The patch of target considered here is awkward because it mixes two kinds of chemistry. Greasy leucine, valine and phenylalanine side chains lie along a helix, and among them sit an arginine and a glutamate, one positive and one negative. A binder must cover the greasy surface without burying an unpaired charge, and must place its own charges where they meet partners and not rivals.

The target is RelE, the toxin of the bacterial RelEB toxin-antitoxin system, which cuts messenger RNA on the ribosome. The binder is a nanobody, a single antibody domain that makes contact mostly through three loops, CDR1, CDR2 and CDR3. Every structure and every outcome below was computed by a structure prediction model; none was measured in an assay. Residues are counted sequentially along each chain, not by an antibody numbering scheme.

Target sequence: MITVAETGTFQRKANQLLSEEEKSDLIAYLSENPQSGVLIQNTGGIRKLRWARSGGGKSGGVRVICYFHSEIMPLYLLTVFGKNEKANISMKEKQVLSRLVKELVSFWS

Starting nanobody: EVQLVESGGGLVQAGESLRLSCAASGSLSNYIFLGWYRQPPGKQREGVAAILIGGEIIYAESVKGRFAISKANAKNTVYLQMNSLRPEDTAVYYCKVKDPRGDYWGQGTQVTVSS

Co-folded model of the target and the binder:
Amino acid sequence: MITVAETGTFQRKANQLLSEEEKSDLIAYLSENPQSGVLIQNTGGIRKLRWARSGGGKSGGVRVICYFHSEIMPLYLLTVFGKNEKANISMKEKQVLSRLVKELVSFWS
Amino acid sequence: EVQLVESGGGLVQAGESLRLSCAASGSLSNYIFLGWYRQPPGKQREGVAAILIGGEIIYAESVKGRFAISKANAKNTVYLQMNSLRPEDTAVYYCKVKDPRGDYWGQGTQVTVSS
């Protein structure tokens, strides 16, 4: 079981998209299953996890963008968006997030 | 030539607070990383808190809820507010900034927390 940490971006978006219970369930799941989700190409290991919303009309789930490097650092919840908002992160978002995760690894190493 | 000057360290009792300052010679907007590290006695240097690209703030788990990093762009200064200090927080604290050319470190300021 590993520590899960949230970025400020994730916190702000999750407050709009998920209940506290849904967020707690997501964190508990990822703490036990840190390599969940599908790798996003050319990001250095960022993953996209599909997550169902129990109270938000079950068809409208969210996409959780997260990063797990190793046990030297927490798994980071980087951002989240609704299925109806967009299908995937853009190329520019990939570049920004890839830089962010490099700095995260540097900080914990 | 980047110069970083830390200040605000000292000897305090457990439970007290200190505020560290790091004055940078250049504009803070030129840096993609602003942070604090510490080196406890006999241990490796470890990250404490940082302001990352895009303004994201991170903390080591051991200090979350007790320490707060901030910056004042007008003063080119990064701060670390340290509350509820514990003996385990005893270390030399280093300021670090990063720009496209590389990493820059201050010379460190000693923080000692007695029980």

In the starting model, the binder's Phe33, Ala50 and Ile58 gathered around the target's Phe107. Leu52 and Ile53 covered the helix near the target's Leu100, and Lys98 paired with the target's Glu103. Glu56 reached a loop at the target's Gly8 and Thr9. Each round below tested one or two mutations on the best design so far.

## Round 1: A50L

In CDR2, A50L replaced a small side chain with a larger greasy one, and was predicted to bind much more weakly. The best design so far stayed as the starting nanobody. Ala50 had rested against the target's Phe107; with Leu50, the model no longer settled on a trustworthy placement. A plausible reason is size, with little room for extra bulk beside that ring.

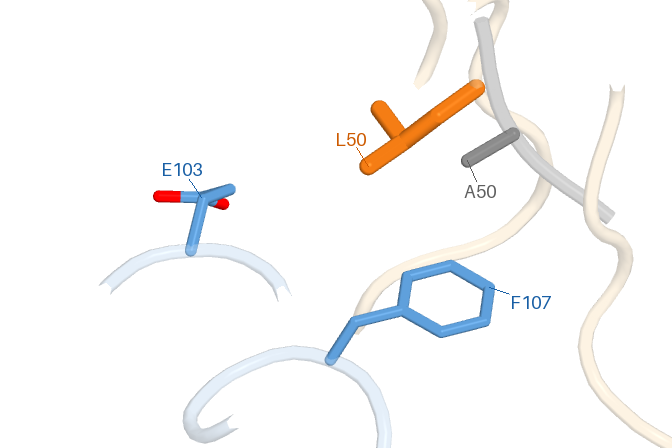
A50L, with the old side chain in gray, the new one in orange and the target's Glu103 and Phe107 in blue. In every panel, a dashed line is a polar contact in that particular model; the text goes by what most predictions agree on, which may be fewer bonds.

## Round 2: I32R/K98R

I32R put a positive charge in CDR1, while K98R exchanged one positive side chain for another in CDR3. Together they were predicted to be harmless, with no real change, and the best design so far was kept. Ile32 had touched the target's Arg99; Arg32 sat near that same positive charge. Arg98 kept the salt bridge to the target's Glu103 and added a hydrogen bond to Ser106, while the binder's Tyr37 lost its contact with Phe107. Perhaps these gains and losses offset each other.

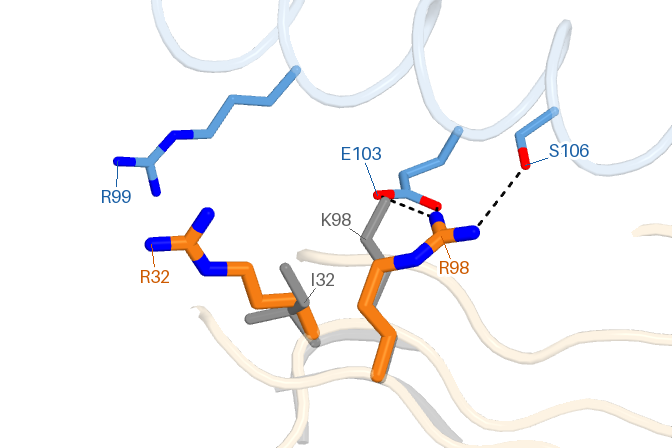
I32R/K98R, shown with the target's Arg99, Glu103 and Ser106.

## Round 3: F33K

F33K exchanged an aromatic ring in CDR1 for a flexible, charged chain. It was predicted to impair binding severely, so the best design so far did not change. Phe33 had lain against the target's Phe107, and the model gave no reliable position for Lys33. The likely loss is the broad aromatic surface that covered Phe107.

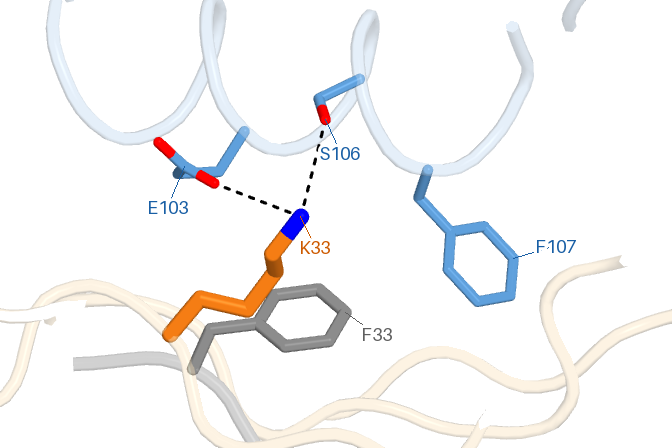
F33K, shown with the target's Glu103, Ser106 and Phe107.

## Round 4: I53M/I58G

Both mutations fell in CDR2: I53M kept a greasy side chain, and I58G removed one entirely. The pair was predicted to bind much more weakly and was set aside. Ile53 had covered the target's Arg99 and Leu100, and Ile58 had filled the space among Tyr76, Leu104 and Phe107. Neither replacement was placed dependably. Glycine has no side chain to fill that space, which may explain much of the loss, but the round cannot separate the two mutations.

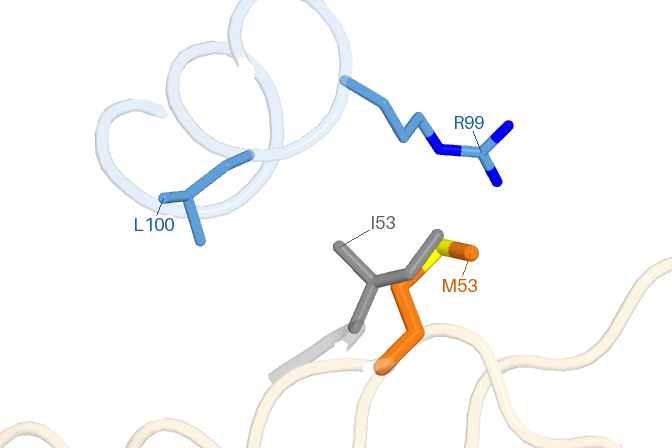
I53M, with the variant laid onto the earlier design's pose, beside the target's Arg99 and Leu100.

## Round 5: A50T/Y59F

In CDR2, A50T added a little bulk and a hydroxyl, while Y59F took a hydroxyl away. The combination was predicted to be strongly harmful, leaving the best design so far in place. Ala50 had sat on the target's Phe107, and Tyr59 had only grazed Phe107 and Trp108. The model could not place the new side chains with confidence. Threonine's extra size and polarity beside Phe107 may be to blame, though Y59F was never tested alone.

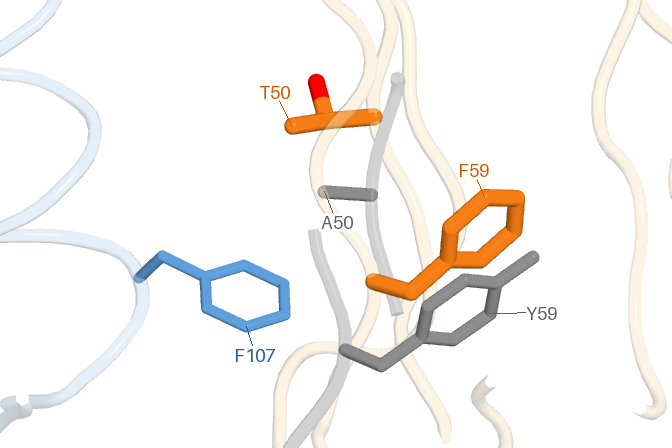
A50T/Y59F, shown with the target's Phe107.

## Round 6: F33K/L52F

This round paired F33K in CDR1 with L52F, a swap of one greasy side chain for a larger aromatic one in CDR2. The double mutant underperformed badly in silico, and the best design so far stood. Leu52 had covered the target's Leu100, Glu103 and Leu104; neither Phe52 nor Lys33 found a dependable position. Since F33K alone was already predicted to be very harmful, the result says little about L52F.

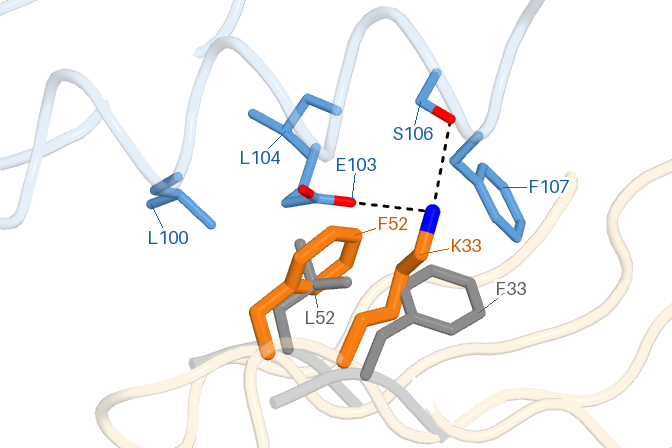
F33K/L52F, shown with the target's Leu100, Glu103, Leu104, Ser106 and Phe107.

## Round 7: F33R

F33R tried the other long, positively charged side chain at the same CDR1 position. It too was predicted to weaken binding greatly and was not carried forward. The contact between Phe33 and the target's Phe107 had no trustworthy replacement. As with lysine, the probable cost is the lost aromatic surface.

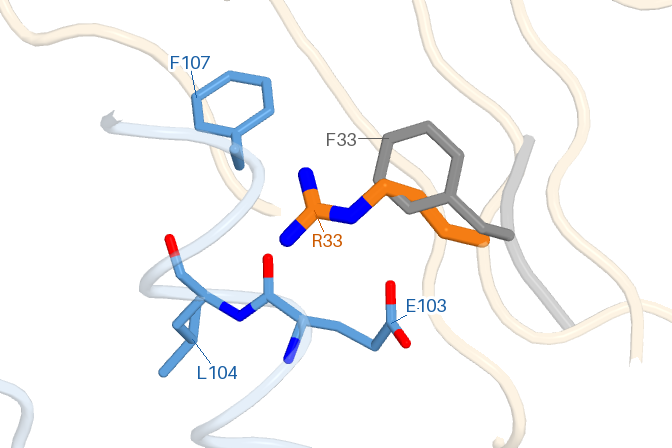
F33R, with the variant laid onto the earlier design's pose, beside the target's Glu103, Leu104 and Phe107.

## Round 8: I58E

I58E placed a negative charge where CDR2 had a greasy side chain. It was predicted to bind more weakly, so the best design so far remained. Glu58 gained a hydrogen bond to the target's Tyr76 and still touched Tyr76 and Phe107, but contact with Leu104 disappeared. Elsewhere, Glu56 lost its bond to the side chain of Thr9, and the binder's Asp103 came close to the target's Glu103, a like charge. The new hydrogen bond probably did not repay the cost of putting a charge in a greasy setting.

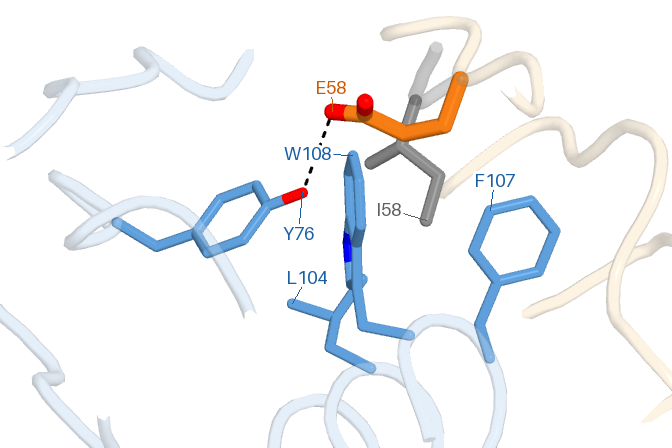
I58E, shown with the target's Tyr76, Leu104, Phe107 and Trp108.

## Round 9: I58Y

I58Y put a large ring with a polar tip at the same CDR2 position. This mutation was also predicted to weaken binding, and the best design so far held. Ile58 had nestled against the target's Tyr76, Leu104 and Phe107, whereas Tyr58 had no reliably predicted position. Tyrosine's greater size may suit this space less well than a compact greasy side chain.

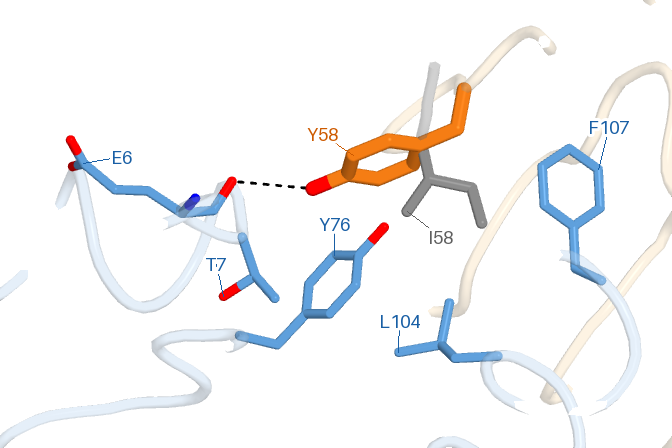
I58Y, shown with the target's Glu6, Thr7, Tyr76, Leu104 and Phe107.

## Round 10: K98R

K98R, now alone in CDR3, was predicted to be neutral, and the best design so far was retained. Like Lys98, Arg98 touched the target's Glu103 and formed a salt bridge with it. The shared positive charge is the simplest explanation for the similar result.

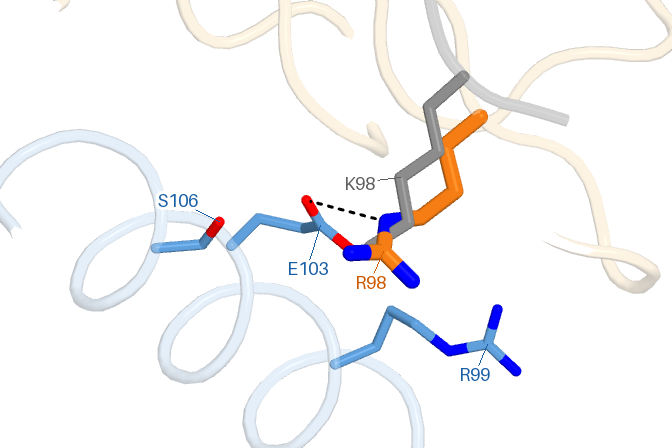
K98R, shown with the target's Arg99, Glu103 and Ser106.

## Round 11: L52K/K98R

L52K brought a charge into the greasy part of CDR2, alongside K98R in CDR3. The pair was predicted to impair binding severely and was dropped. Leu52's contacts with the target's Leu100, Glu103 and Leu104 had no dependable counterpart, nor did Lys98's salt bridge to Glu103. Because K98R alone had been neutral, suspicion falls on L52K, perhaps because a charged chain is a poor substitute for leucine against Leu100 and Leu104.

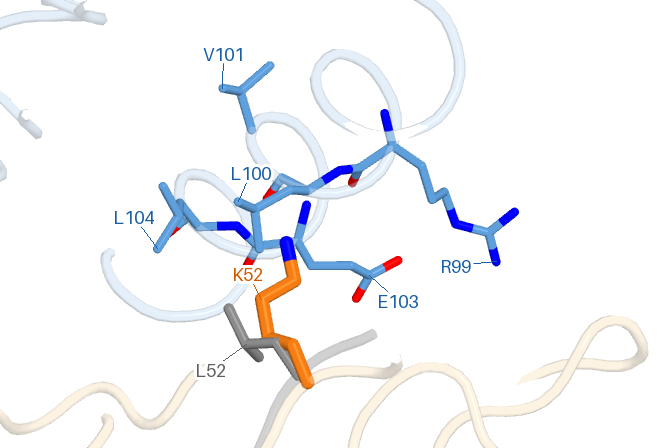
L52K, with the variant laid onto the earlier design's pose, beside the target's Arg99, Leu100, Val101, Glu103 and Leu104.

## Round 12: F33L/E56Q

F33L replaced the CDR1 ring with a smaller greasy side chain, and E56Q neutralized a charge in CDR2. Together they were predicted to bind more weakly, so the best design so far was still the starting one. Phe33 had covered the target's Phe107, while Glu56 had bonded to Thr9 and to the backbone of Gly8 and Thr9. Neither new side chain was placed convincingly. Lost aromatic surface at position 33 is a reasonable suspect, but the contribution of E56Q remained open.

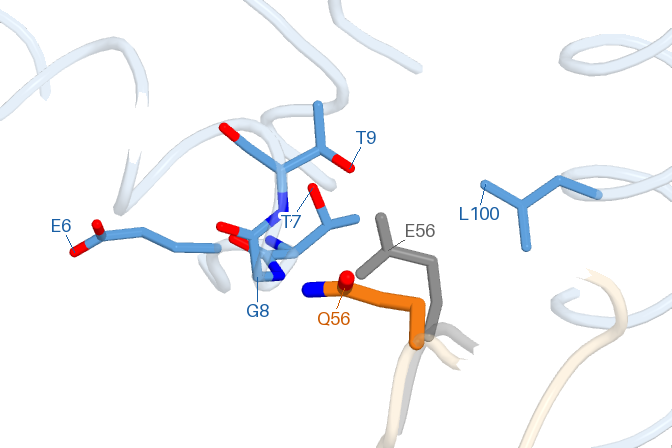
E56Q, with the variant laid onto the earlier design's pose, beside the target's Glu6, Thr7, Gly8, Thr9 and Leu100.

## Round 13: A50L/K98Q

This round combined A50L in CDR2 with K98Q, which removed a positive charge from CDR3. The pair was predicted to bind about as well as the best design so far, which was kept. The whole binder shifted. Leu50 now lay against the target's Phe107, and Gln98 exchanged the salt bridge to Glu103 for a hydrogen bond to Arg99. Ile32 gained Val96 and Leu100, and Tyr37 bonded to Glu103, but Glu56 lost its bond to the backbone of Gly8. The shift may have made room for Leu50, which had fared badly alone.

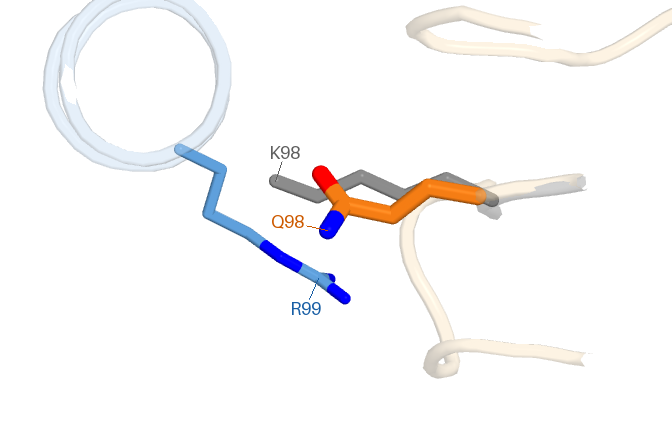
K98Q, with the old binder laid onto the new pose, beside the target's Arg99.

## Round 14: I53L/D99N

I53L made a subtle change of greasy shape in CDR2, and D99N removed a negative charge from CDR3. Together they were predicted to bind much more tightly, and the double mutant became the best design so far. Leu53 only brushed the target's Val96, giving up Ile53's contacts with Arg99 and Leu100. Asp99 had made no lasting contact, whereas the backbone of Asn99 bonded to the target's Arg99. Ile32 gained Val96 and Leu100, and Tyr37 bonded to Glu103, while Glu56 lost its bonds to Gly8 and Thr9. The better cover of greasy residues by Ile32 may have helped, but the contacts do not show which mutation mattered more.

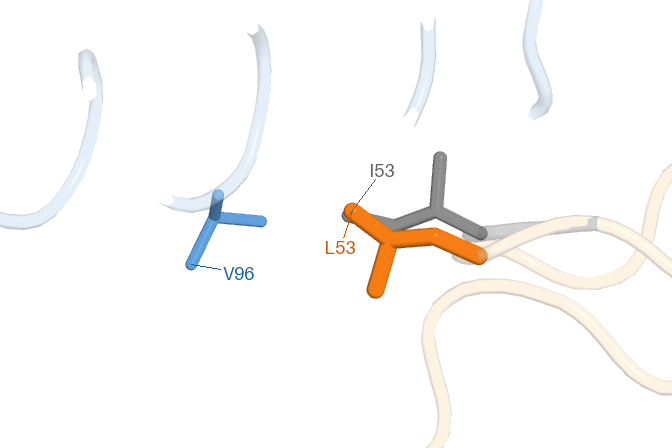
I53L, with the old binder laid onto the new pose, beside the target's Val96.

## Round 15: F33V/K98R

Starting from the new best design, F33V shrank the CDR1 ring to a small greasy side chain, with K98R again in CDR3. The pair was predicted to be severely harmful, so I53L/D99N remained the best design so far. Phe33 had touched the target's Glu103 and Phe107; Val33 kept only Glu103. Arg98 preserved the salt bridge to Glu103. The binder also shifted, and Ile32 left Val96, Arg99 and Leu100 for Glu103. Lost aromatic cover over Phe107 is the likelier cause, given that K98R had been neutral in the earlier pose.

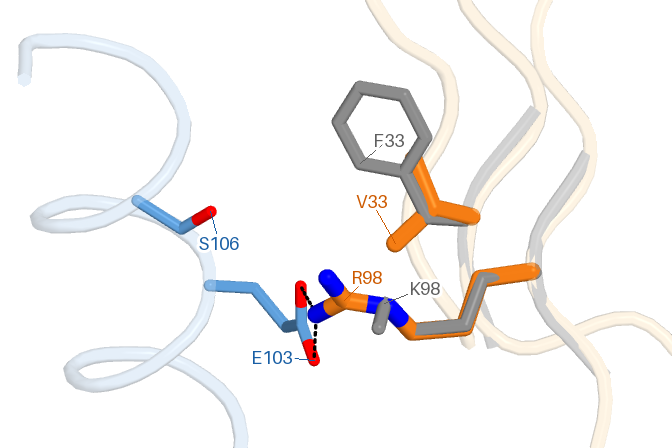
F33V/K98R, with the old binder laid onto the new pose, beside the target's Glu103 and Ser106.

## Round 16: I32Y

In CDR1, I32Y exchanged a compact greasy side chain for a ring with a polar tip. It was predicted to weaken binding greatly and was discarded. Ile32 had covered the target's Val96, Arg99 and Leu100, but Tyr32 met Arg99 and Glu103 in a shifted pose. Phe33 lost Phe107, and Tyr37 lost its hydrogen bonds to Glu103 and Ser106. Renewed bonds from Glu56 to the backbone of Gly8 and Thr9 did not make up for this. Tyrosine's bulk and polar tip may fit poorly beside Val96 and Leu100.

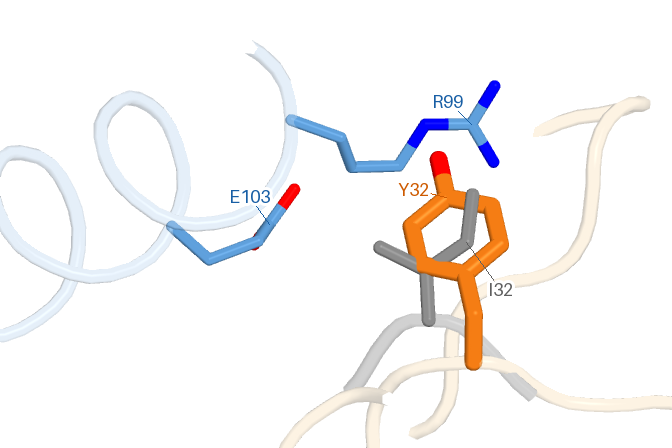
I32Y, with the old binder laid onto the new pose, beside the target's Arg99 and Glu103.

## Round 17: E56Q

E56Q returned alone, neutralizing the CDR2 charge in the improved design. This time the mutation was predicted to strengthen binding, and it was added to I53L/D99N to make the best design so far. In this pose Glu56 had merely skimmed the target's Glu6, Thr7 and Gly8, without the hydrogen bonds of the starting model. Gln56 settled against Thr7. Removing a negative charge near the target's Glu6 is a plausible benefit.

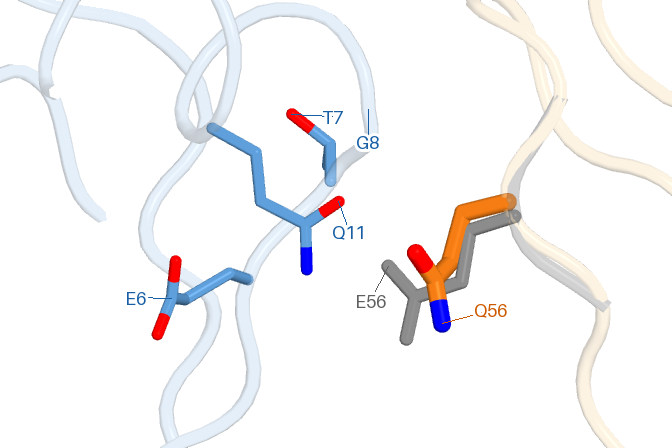
E56Q, shown with the target's Glu6, Thr7, Gly8 and Gln11.

## Round 18: N99R

N99R put a long, positively charged side chain in CDR3. It underperformed by a wide margin in silico, and the best design so far was unchanged. The backbone of Asn99 had bonded to the target's Arg99; the binder's new Arg99 kept no steady contact. The pose shifted, moving Ile32 from Val96, Arg99 and Leu100 to Glu103. Repulsion between the binder's new arginine and the target's own Arg99 could have driven this.

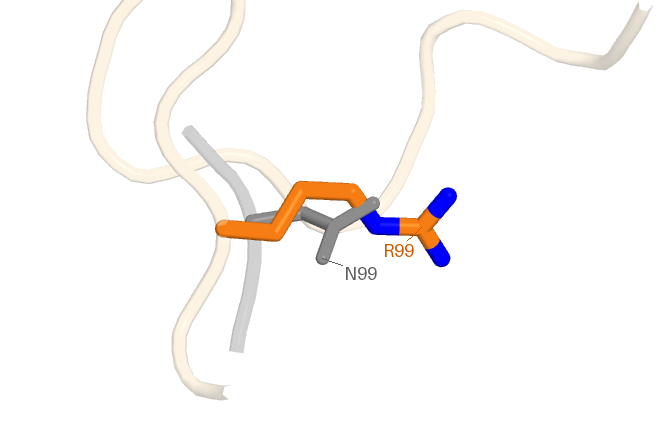
N99R, with the old binder laid onto the new pose and no target residue close enough to be drawn.

## Round 19: F33Q/L53Y

F33Q put a polar side chain in CDR1, and L53Y placed a ring in CDR2. The pair was predicted to bind much more weakly and was not kept. Phe33 had touched the target's Glu103 and Phe107, while Leu53 had only skimmed Gly8, Thr9 and Val96. The model placed neither new side chain securely. Losing Phe33's aromatic surface again fits the result, but L53Y cannot be judged separately.

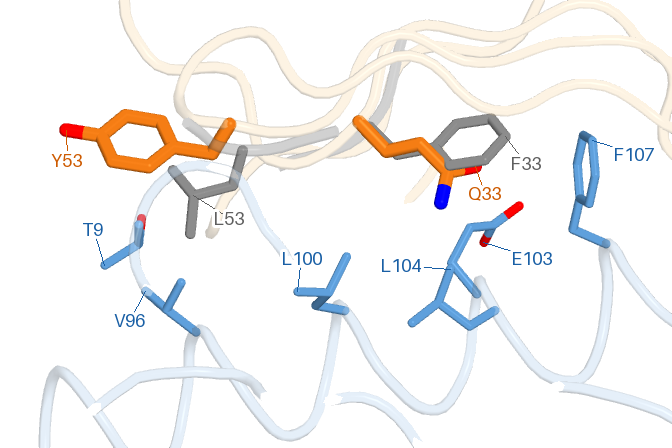
F33Q/L53Y, with the variant laid onto the earlier design's pose, beside the target's Thr9, Val96, Leu100, Glu103, Leu104 and Phe107.

## The overall best design

The best design overall carried I53L/D99N/E56Q and was predicted to bind much more tightly than the starting nanobody.

Final nanobody: EVQLVESGGGLVQAGESLRLSCAASGSLSNYIFLGWYRQPPGKQREGVAAILLGGQIIYAESVKGRFAISKANAKNTVYLQMNSLRPEDTAVYYCKVKNPRGDYWGQGTQVTVSS

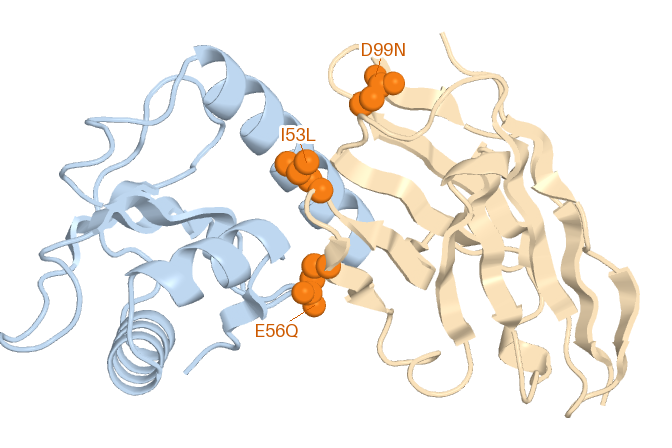
The whole final complex, with the target in pale blue, the binder in pale orange and the side chains that differ from the start as orange spheres.

## What this target wants from a binder

The predictions favor an aromatic side chain at binder position 33, over the target's Phe107. Every replacement tried there, whether charged, polar or small and greasy, came with a worse outcome, though some were tested only in pairs. Nearby, position 58 favors a compact greasy side chain, and position 50 a small one; Leu50 was tolerated only alongside K98Q, in a shifted pose.

Along the helix, leucine at 52 suits the target's Leu104, and lysine there looks risky. Isoleucine at 32 covers Val96 and Leu100 in the final pose, where tyrosine was predicted to be harmful; arginine had been tolerated in the starting pose, together with K98R.

Charge needs matching. Lys96 and Lys98 both pair with the target's Glu103 in the final model, and arginine can stand in at 98, at least in the starting pose. The binder's Asp103 pairs with the target's Arg99. At position 99, avoid adding a positive charge near that arginine; asparagine is favored, although its benefit was never separated from that of Leu53. At 56, neutral glutamine is favored near the target's Glu6, but this was shown only in the improved pose. The same side chain can be worth something different once the binder has moved, so a position is best judged again after each shift.